# Reading a nanobody interface, one side chain at a time

The target was a bacterial GIY-YIG domain-containing protein.

Target sequence: MENWTLTWTKLTPLEKKSVEALPNDLPGVYRLSYKAEDGNYYVFYVGKAEDINVRLSQHLSPNEDNVCIKNYISTKSCFFRYAKITESYIRDAAEKQMYKQHEPTCNDKEPDGRDDVKVNLT

Starting nanobody, numbered sequentially along the chain: QVQLQESGGGLVQAGGSLRLSCAASGSTSSIQIMGWYRQAPGKQRELLASIMSTGGTDYADSVKDRFTISRDNAKNTVYLQINSLKPEDTAVYYCNSEVALSPRYFRFYWGQGTQVTVSS

Folding the sequences together gives this model.
């Protein structure tokens, strides 16, 4: 059983300026959240990418295929947080565990991930 | 819900040091991250340092050689040691906490702030 602890970035507004400021070649996992009127932040999407800069730019694009994500981005104040993970199999495990933990509204199916790799999501 | 109380601010001469404290009360077991921010007059609030419940720390580049964040788990208190103070460090210093209210959502709580004034 491998065991990993992630280093998460601060919560950042999900907008073009912030995403363009990200490093290139940024492999890892990320979470999308929105700020609700009750003052709470709700996680609505979890993802992984070989380059988080590119993936977040796609989410902000008019061509975003996930209607649920597009709807939150257009109607709510949205934010992102990421953790750099160089190894693909660790990203897979992290994504699966985030899906299970957060039950995000906009993820359609459970990601594939190894059960023998534990990722501490905090 | 979490309440945060800062203390330790005051007037200090340039080159001096202060230790700021942030005592947390309420539902403190749900705190994920605590951080220190400051806001000078006419400036935006800036993050200085943060500490995770697991012990990991992070610092703004502008202060990482002079400021140290630490915590006392028994007292639910986070400290910011601020050394080699400059007049530019004059600001209200705020404590902040990120609290996981459930697996699905989280919230930020803020203290009222403590004034640090650095004289030449």
């Amino acid at each position: 059983m491998e065991n990993w602890t992630l280093t998460w970035t601060k919560l950042t507004p999900l907008e073009k300026k912030s995403v363009e400021a990200l490093p290139n070649d940024l492999p890892g996992v990320y979470r999308l959240s929105y700020k609700a009127e009750d003052g709470n932040y709700y996680v609505f999407y979890v993802g992984k990418a070989e380059d988080i800069n590119v993936r977040l730019s796609q989410h902000l694009s008019p061509n975003e295929d996930n209607v649920c994500i597009k709807n939150y981005i257009s109607t709510k104040s949205c934010f992102f947080r990421y953790a750099k993970i160089t190894e693909s199999y660790i990203r897979d495990a992290a994504e699966k565990q985030m899906y299970k933990q957060h039950e995000p509204t906009c993820n359609d199916k459970e990601p594939d991930g190894r059960d023998d790799v534990k990722v501490n999501l905090t | 819900q979490v309440q945060l109380q800062e203390s330790g601010g005051g007037l200090v001469q340039a080159g001096g040091s202060l230790r700021l404290s942030c005592a947390a009360s309420g539902s403190t077991s749900s705190i994920q991250i605590m951080g220190w921010y400051r806001q000078a007059p006419g400036k935006q609030r800036e993050l200085l340092a943060s500490i995770m419940s697991t012990g990991g720390t992070d610092y703004a580049d502008s202060v990482k050689d002079r400021f140290t964040i630490s915590r006392d788990n028994a007292k639910n208190t986070v400290y910011l040691q601020i050394n080699s103070l400059k007049p530019e460090d004059t600001a209200v210093y705020y404590c902040n906490s990120e609290v996981a209210l459930s697996p699905r959502y989280f919230r930020f709580y803020w203290g009222q702030g403590t004034q640090v004034t650095v004289s030449s």

All structures and binding outcomes here were computed, and none was checked by experiment.

## 1. Phe106Tyr

The predicted interface of Phe106Tyr was far worse than that of the reference, meaning the best design so far, here the starting nanobody. Phe106, in the binder's CDR3 loop, lay against target Leu11, Ser33 and Tyr41, and formed a backbone-to-backbone hydrogen bond with Tyr41. The mutant could not be placed reliably on the target. Tyrosine adds only a hydroxyl, which suggested a site with little tolerance for extra length or polarity.

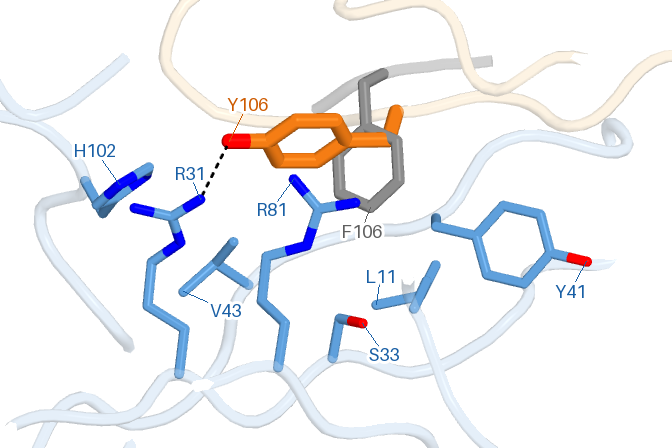
Phe106Tyr near target Leu11, Ser33 and Tyr41, with the old side chain in gray, the new one in orange and target residues in blue. In every panel, a dashed line is a polar contact in that particular model; the text counts only contacts that most of the models share.

## 2. Arg104Glu

For Arg104Glu, the predicted call was much weaker binding. Arg104, also in CDR3, had hydrogen-bonded to target Val43, backbone to backbone, and the mutant had no dependable pose. Glutamate could in principle make the same bond, so the side chain was the likelier cause: the change reversed a charge close to the target's acidic Glu103.

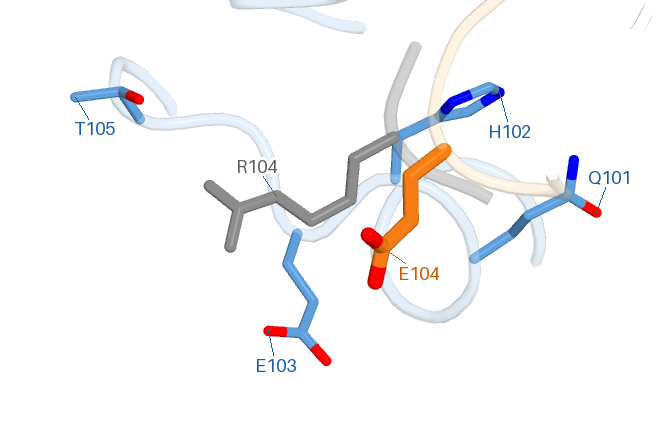
Arg104Glu with target Gln101, His102 and Glu103.

## 3. Phe106Ile

With Phe106Ile, the predicted affinity fell steeply, and no convincing complex emerged. Isoleucine kept the position hydrophobic, but it is smaller than phenylalanine and branches next to the backbone. Packing against target Leu11 and Tyr41 apparently called for the shape of a flat ring as well as a nonpolar surface.

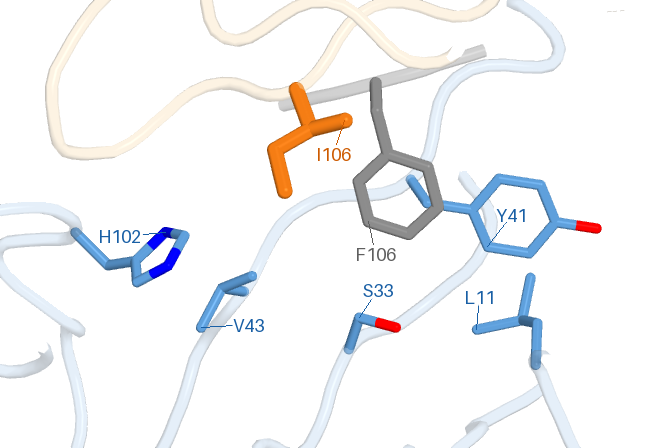
Phe106Ile with target Leu11, Ser33 and Tyr41.

## 4. Glu98Gln

Consider Glu98Gln, which hurt predicted binding badly. Glu98 in CDR3 had formed a salt bridge with target Arg81, and the mutant's placement was uncertain. Glutamine has nearly the same shape as glutamate but no charge, so the negative charge was probably what mattered.

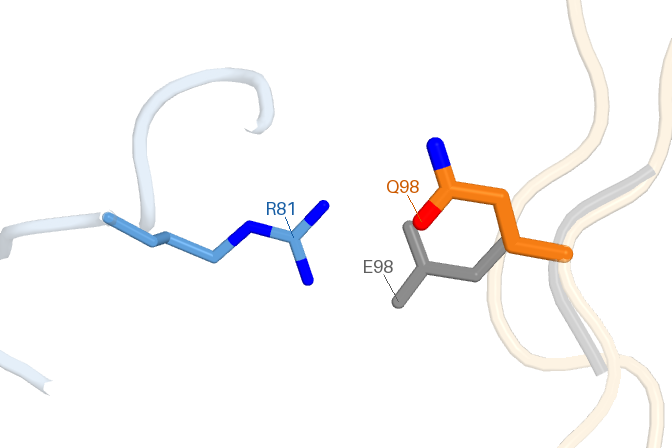
Glu98Gln, laid onto the earlier design's pose, with target Arg81.

## 5. Arg107His

Arg107His gave a far poorer modelled interface than the reference. Arg107 in CDR3 had reached a target loop, hydrogen-bonding to the backbone of Asp38 and resting against Gly39. The mutant found no trustworthy binding mode. Histidine is shorter and mostly neutral, and plausibly could not replace arginine's long hydrogen-bonding arm.

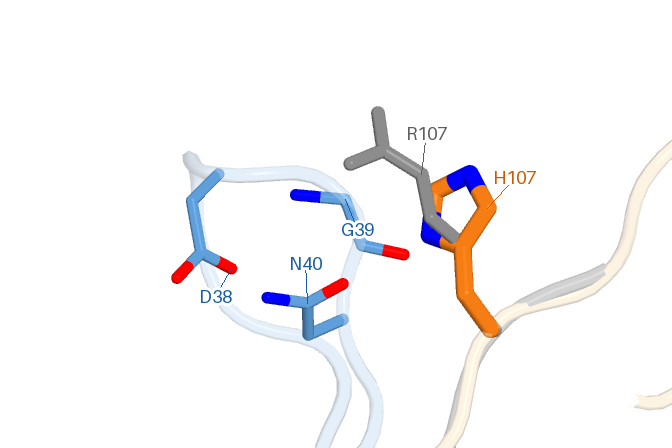
Arg107His with target Asp38, Gly39 and Asn40.

## 6. Tyr105Phe

The prediction for Tyr105Phe was essentially unchanged binding. Both rings packed against target Asn40 and Tyr42, suggesting that the hydroxyl at this CDR3 position was dispensable. A salt bridge also appeared between binder Arg104 and target Glu103, but brought no overall gain, and the reference was retained.

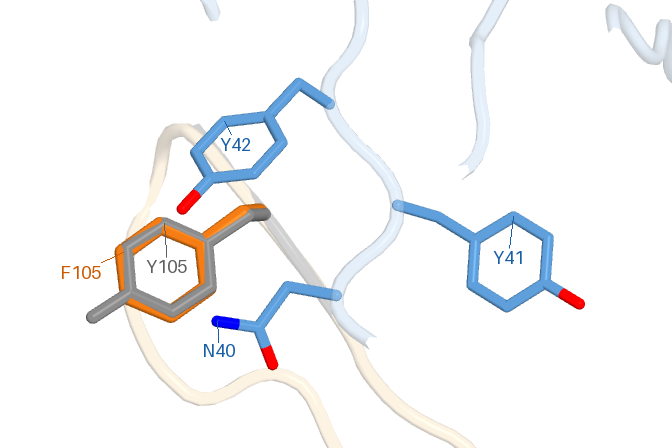
Tyr105Phe with target Asn40, Tyr41 and Tyr42.

## 7. Phe106Asn

With Phe106Asn, the expected affinity dropped sharply, and the pose was again unreliable. Asparagine is small and polar, and would offer target Leu11 and Tyr41 little hydrophobic surface. Together with tyrosine and isoleucine, it pointed to a site that needed both the shape and the nonpolar character of phenylalanine.

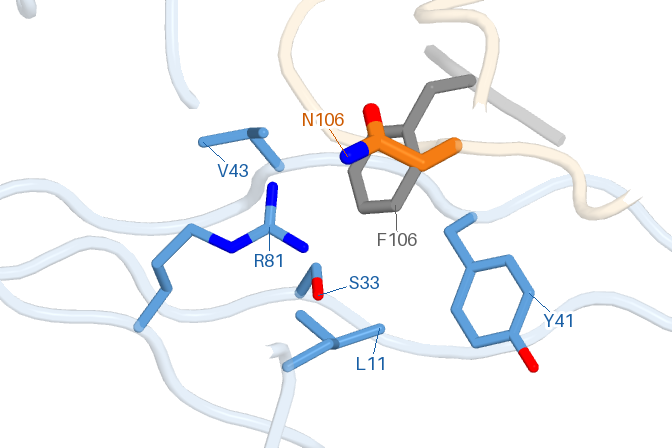
Phe106Asn, laid onto the earlier design's pose, with target Leu11, Ser33 and Tyr41.

## 8. Leu101Arg

Take Leu101Arg, which harmed predicted binding. Binder residue 101, in CDR3, only grazed target Asn40, whether it was leucine or arginine. The contacts therefore did not explain the loss, though an effect on the loop's shape was possible.

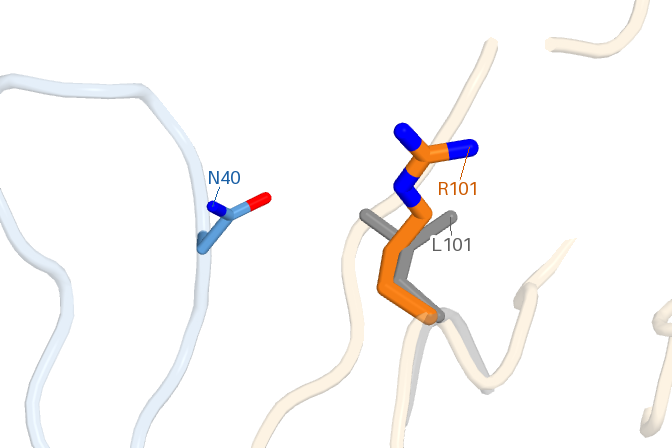
Leu101Arg with target Asn40.

## 9. Thr54Asn

The computed interface of Thr54Asn was about equal to that of the reference, and the change was not kept. In CDR2, threonine had brushed the target's last residue, Thr122, whereas asparagine settled against target Thr5. Trading one peripheral contact for another seemed to matter little.

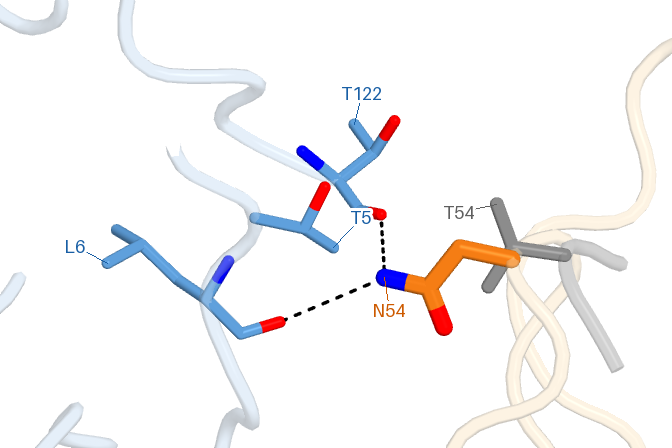
Thr54Asn with target Thr5, Leu6 and Thr122.

## 10. Pro103Met

For Pro103Met, the predicted call was reduced binding. Like the proline, methionine at this CDR3 position packed against target Gln101 and hydrogen-bonded through its backbone to target His102. Since both contacts survived, they did not account for the result. Proline restricts backbone rotation, and may have held the loop in a shape suited to the target.

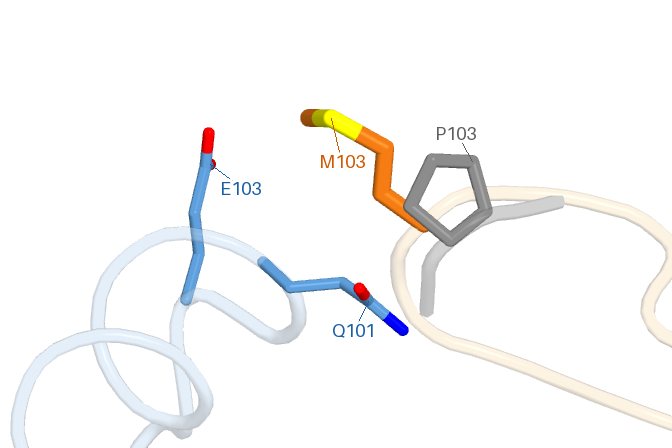
Pro103Met with target Gln101 and Glu103.

## 11. Arg107Lys

With Arg107Lys, the modelled affinity fell a long way, and the binder could not be positioned with confidence. Lysine preserved the positive charge, so charge alone was apparently insufficient. Arginine's flat guanidinium group reaches farther and donates hydrogen bonds in a different geometry, which may have suited the target backbone at Asp38 and Gly39.

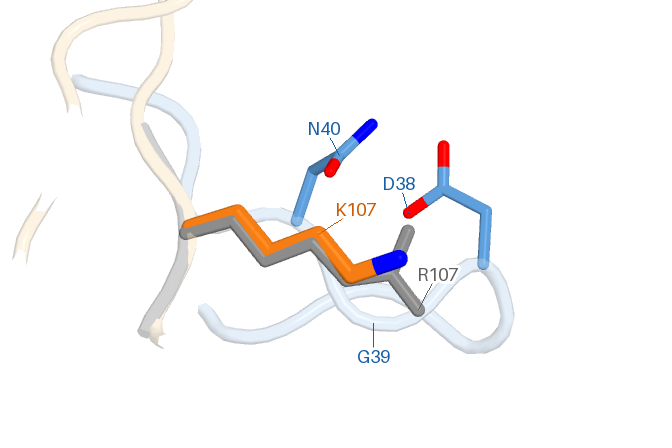
Arg107Lys with target Asp38, Gly39 and Asn40.

## 12. Arg104Thr

Turn to Arg104Thr, which weakened predicted binding. Threonine kept the backbone hydrogen bond to target Val43 and added packing against target His102, yet still lost to the reference. The order at this position was positive arginine, then neutral threonine, then negative glutamate, as would be expected if the charge of target Glu103 mattered.

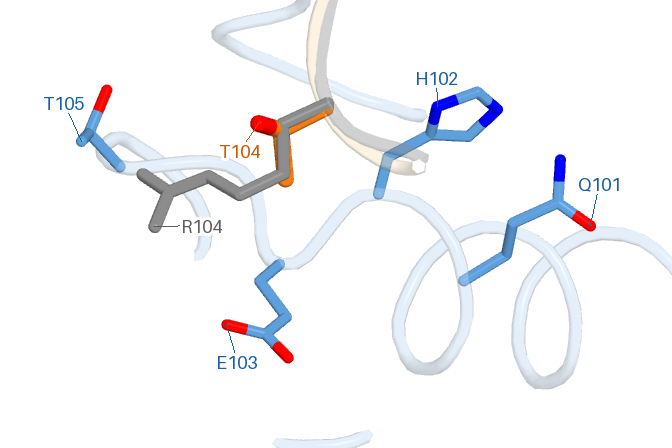
Arg104Thr with target Gln101, His102 and Glu103.

## 13. Ile33Gln

Ile33Gln had a better predicted interface than the reference. Isoleucine at this CDR1 position had made no lasting contact with the target, whereas glutamine hydrogen-bonded to target Arg81. Its longer, polar side chain probably helped by giving that arginine another partner alongside binder Glu98. This mutant became the reference.

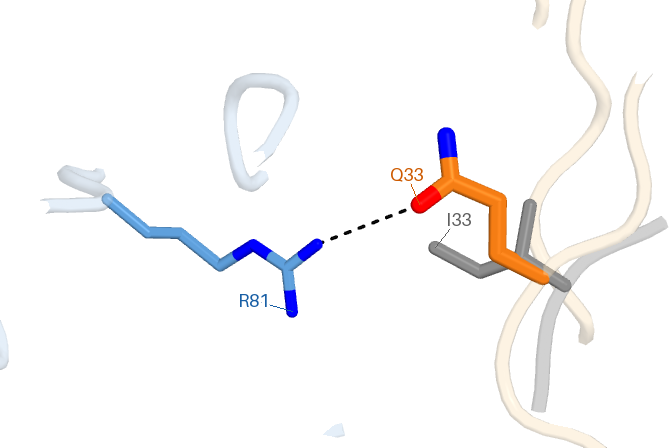
Ile33Gln with target Arg81.

## 14. Phe106Tyr

For Phe106Tyr, now on the Gln33 background, the prediction was greatly reduced binding. As before, phenylalanine's contacts with target Leu11, Ser33 and Tyr41 gave way to an uncertain pose. The added hydrogen bond from CDR1 did not make the hydroxyl tolerable.

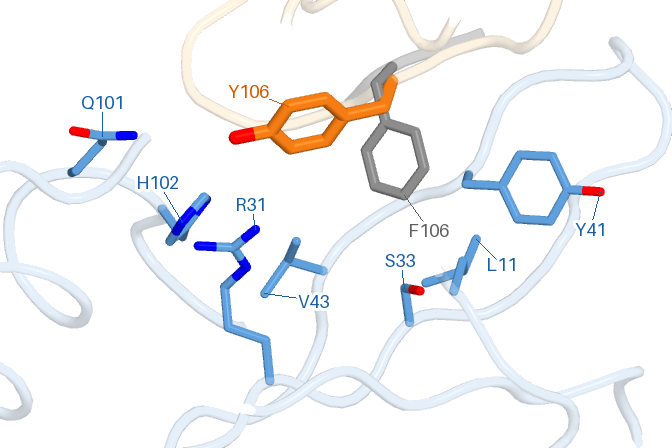
Phe106Tyr with target Leu11, Arg31, Ser33 and Tyr41.

## 15. Gln32Asn

With Gln32Asn, the predicted affinity rose greatly. Glutamine in CDR1 had only skimmed target Thr122, while asparagine, one methylene shorter, packed against it. Binder Gln33 also gained a hydrogen bond to the backbone of target Leu11, and Met52 in CDR2 came to rest on target Thr9 and Lys10. Binder Arg104 lost its backbone bond to target Val43.

The shorter side chain may have let CDR1 and CDR2 sit closer to the target, more than repaying that loss. This mutant, carrying Gln32Asn + Ile33Gln, became the reference.

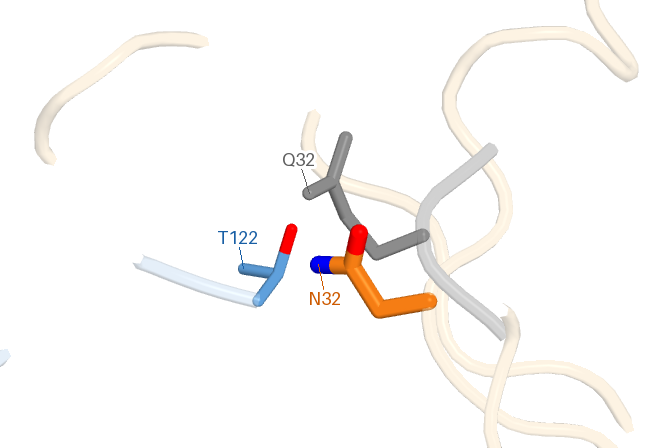
Gln32Asn with target Thr122.

## 16. Thr28Ile

Now consider Thr28Ile, which helped predicted binding. Neither side chain at this CDR1 position made steady contact with the target, and binder Met52 even lost its packing against target Lys10. The contacts offered no explanation for the gain, so any effect was presumably indirect. The change was carried forward into the reference.

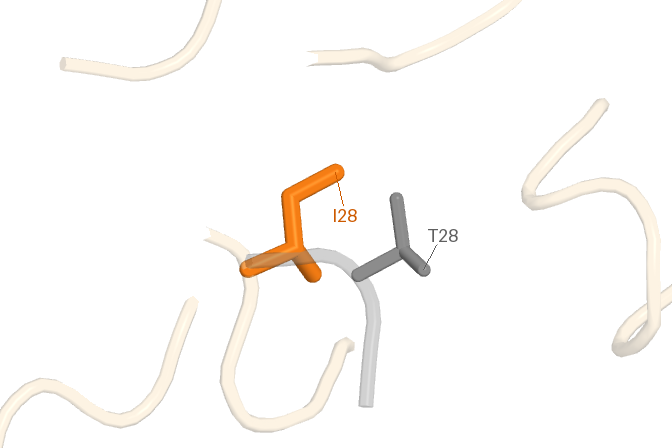
Thr28Ile, with the old binder laid onto the new pose and no target residue close enough to be drawn.

## 17. Arg107Asn

The modelled interface of Arg107Asn was far worse than that of the reference. By this stage, Arg107 hydrogen-bonded to target Asn40 as well as to the Asp38 backbone, and still lay against Gly39. Asparagine kept a bond to Asn40 and made one to the Gly39 backbone, but no longer reached Asp38.

Elsewhere, binder Ser53 gained a hydrogen bond to the backbone of target Thr122. However, binder Gln33 lost its bonds to target Leu11 and Arg81, and framework Leu47 came away from target Lys10. The short side chain seemed to have shifted the whole binder. As with histidine and lysine, arginine's reach and bonding geometry appeared hard to replace.

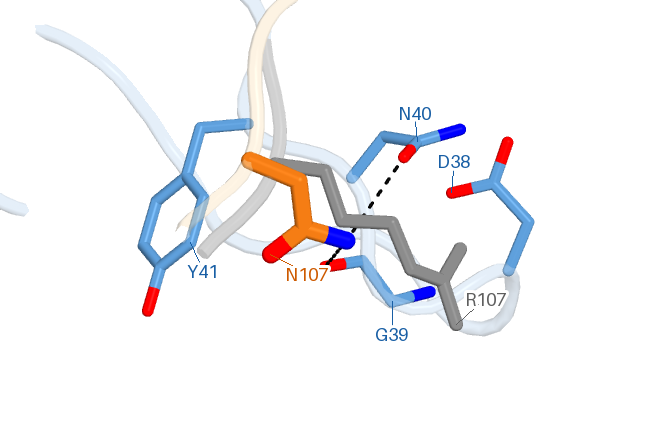
Arg107Asn with target Asp38, Gly39, Asn40 and Tyr41.

## 18. Phe108Ile

For Phe108Ile, the predicted call was a large loss of binding. Phe108 in CDR3 had covered both Leu11 and Tyr41 of the target, whereas isoleucine touched only Tyr41. Renewed packing of binder Pro103 on target Gln101 did not compensate. The broad ring was probably needed to span both residues.

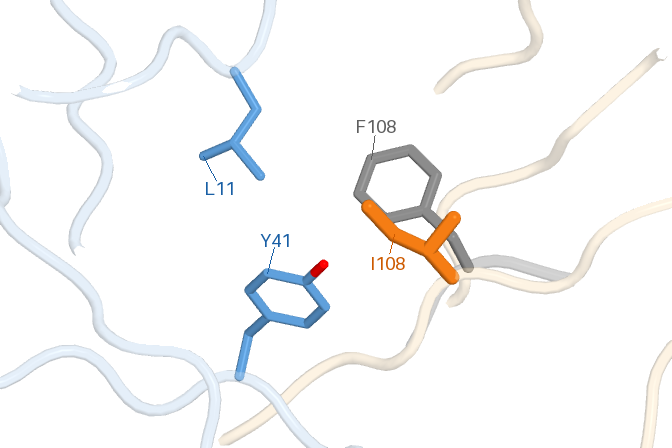
Phe108Ile with target Leu11 and Tyr41.

## What the predictions favored

The best design was the mutant from step 16, Thr28Ile + Gln32Asn + Ile33Gln. It had a confidently modelled interface and was predicted to bind far better than the starting nanobody.

Final sequence: QVQLQESGGGLVQAGGSLRLSCAASGSISSINQMGWYRQAPGKQRELLASIMSTGGTDYADSVKDRFTISRDNAKNTVYLQINSLKPEDTAVYYCNSEVALSPRYFRFYWGQGTQVTVSS

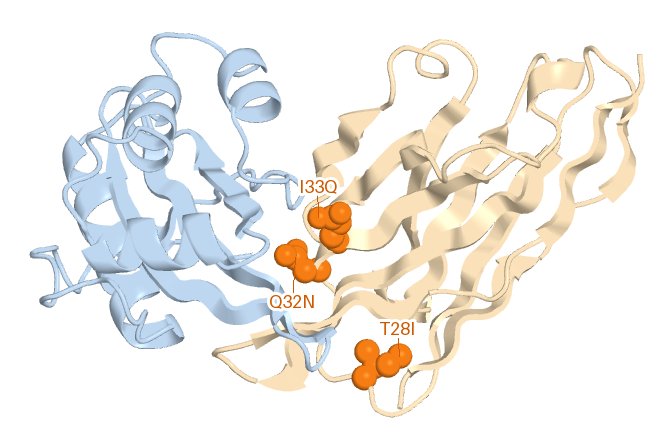
The final complex, with the target in pale blue, the binder in pale orange and side chains that differ from the start as orange spheres.

The predictions favored keeping CDR3 intact. Its hydrophobic center was a pair of phenylalanines, binder Phe106 and Phe108, over target Leu11 and Tyr41. Around these, they favored a negative charge at binder position 98 for target Arg81, and arginine at 107 for the target stretch from Asp38 to Asn40. Binder Arg104, which formed a salt bridge with target Glu103 in the final model, and the rigid Pro103 beside it were also preferred. At binder position 105, either tyrosine or phenylalanine served against target Asn40 and Tyr42.

The predicted gains came from CDR1: a short amide at 32 against target Thr122, a longer one at 33 bonding to target Arg81 and the Leu11 backbone, and, for unclear reasons, isoleucine at 28. In the final model, binder Met52 also packed on target Trp8 and Thr9, while binder Leu47 and Asp58 met target Lys10, the aspartate through a salt bridge. Those three binder positions were never varied, so their importance remained untested.

The changes to avoid, by these predictions, were a hydroxyl on the ring at binder position 106, loss of the ring at 106 or 108, loss of the charge at 98, an acid or threonine at 104, methionine at 103 and arginine at 101. At 107, none of the substitutes tried could stand in for arginine, even the similarly charged lysine.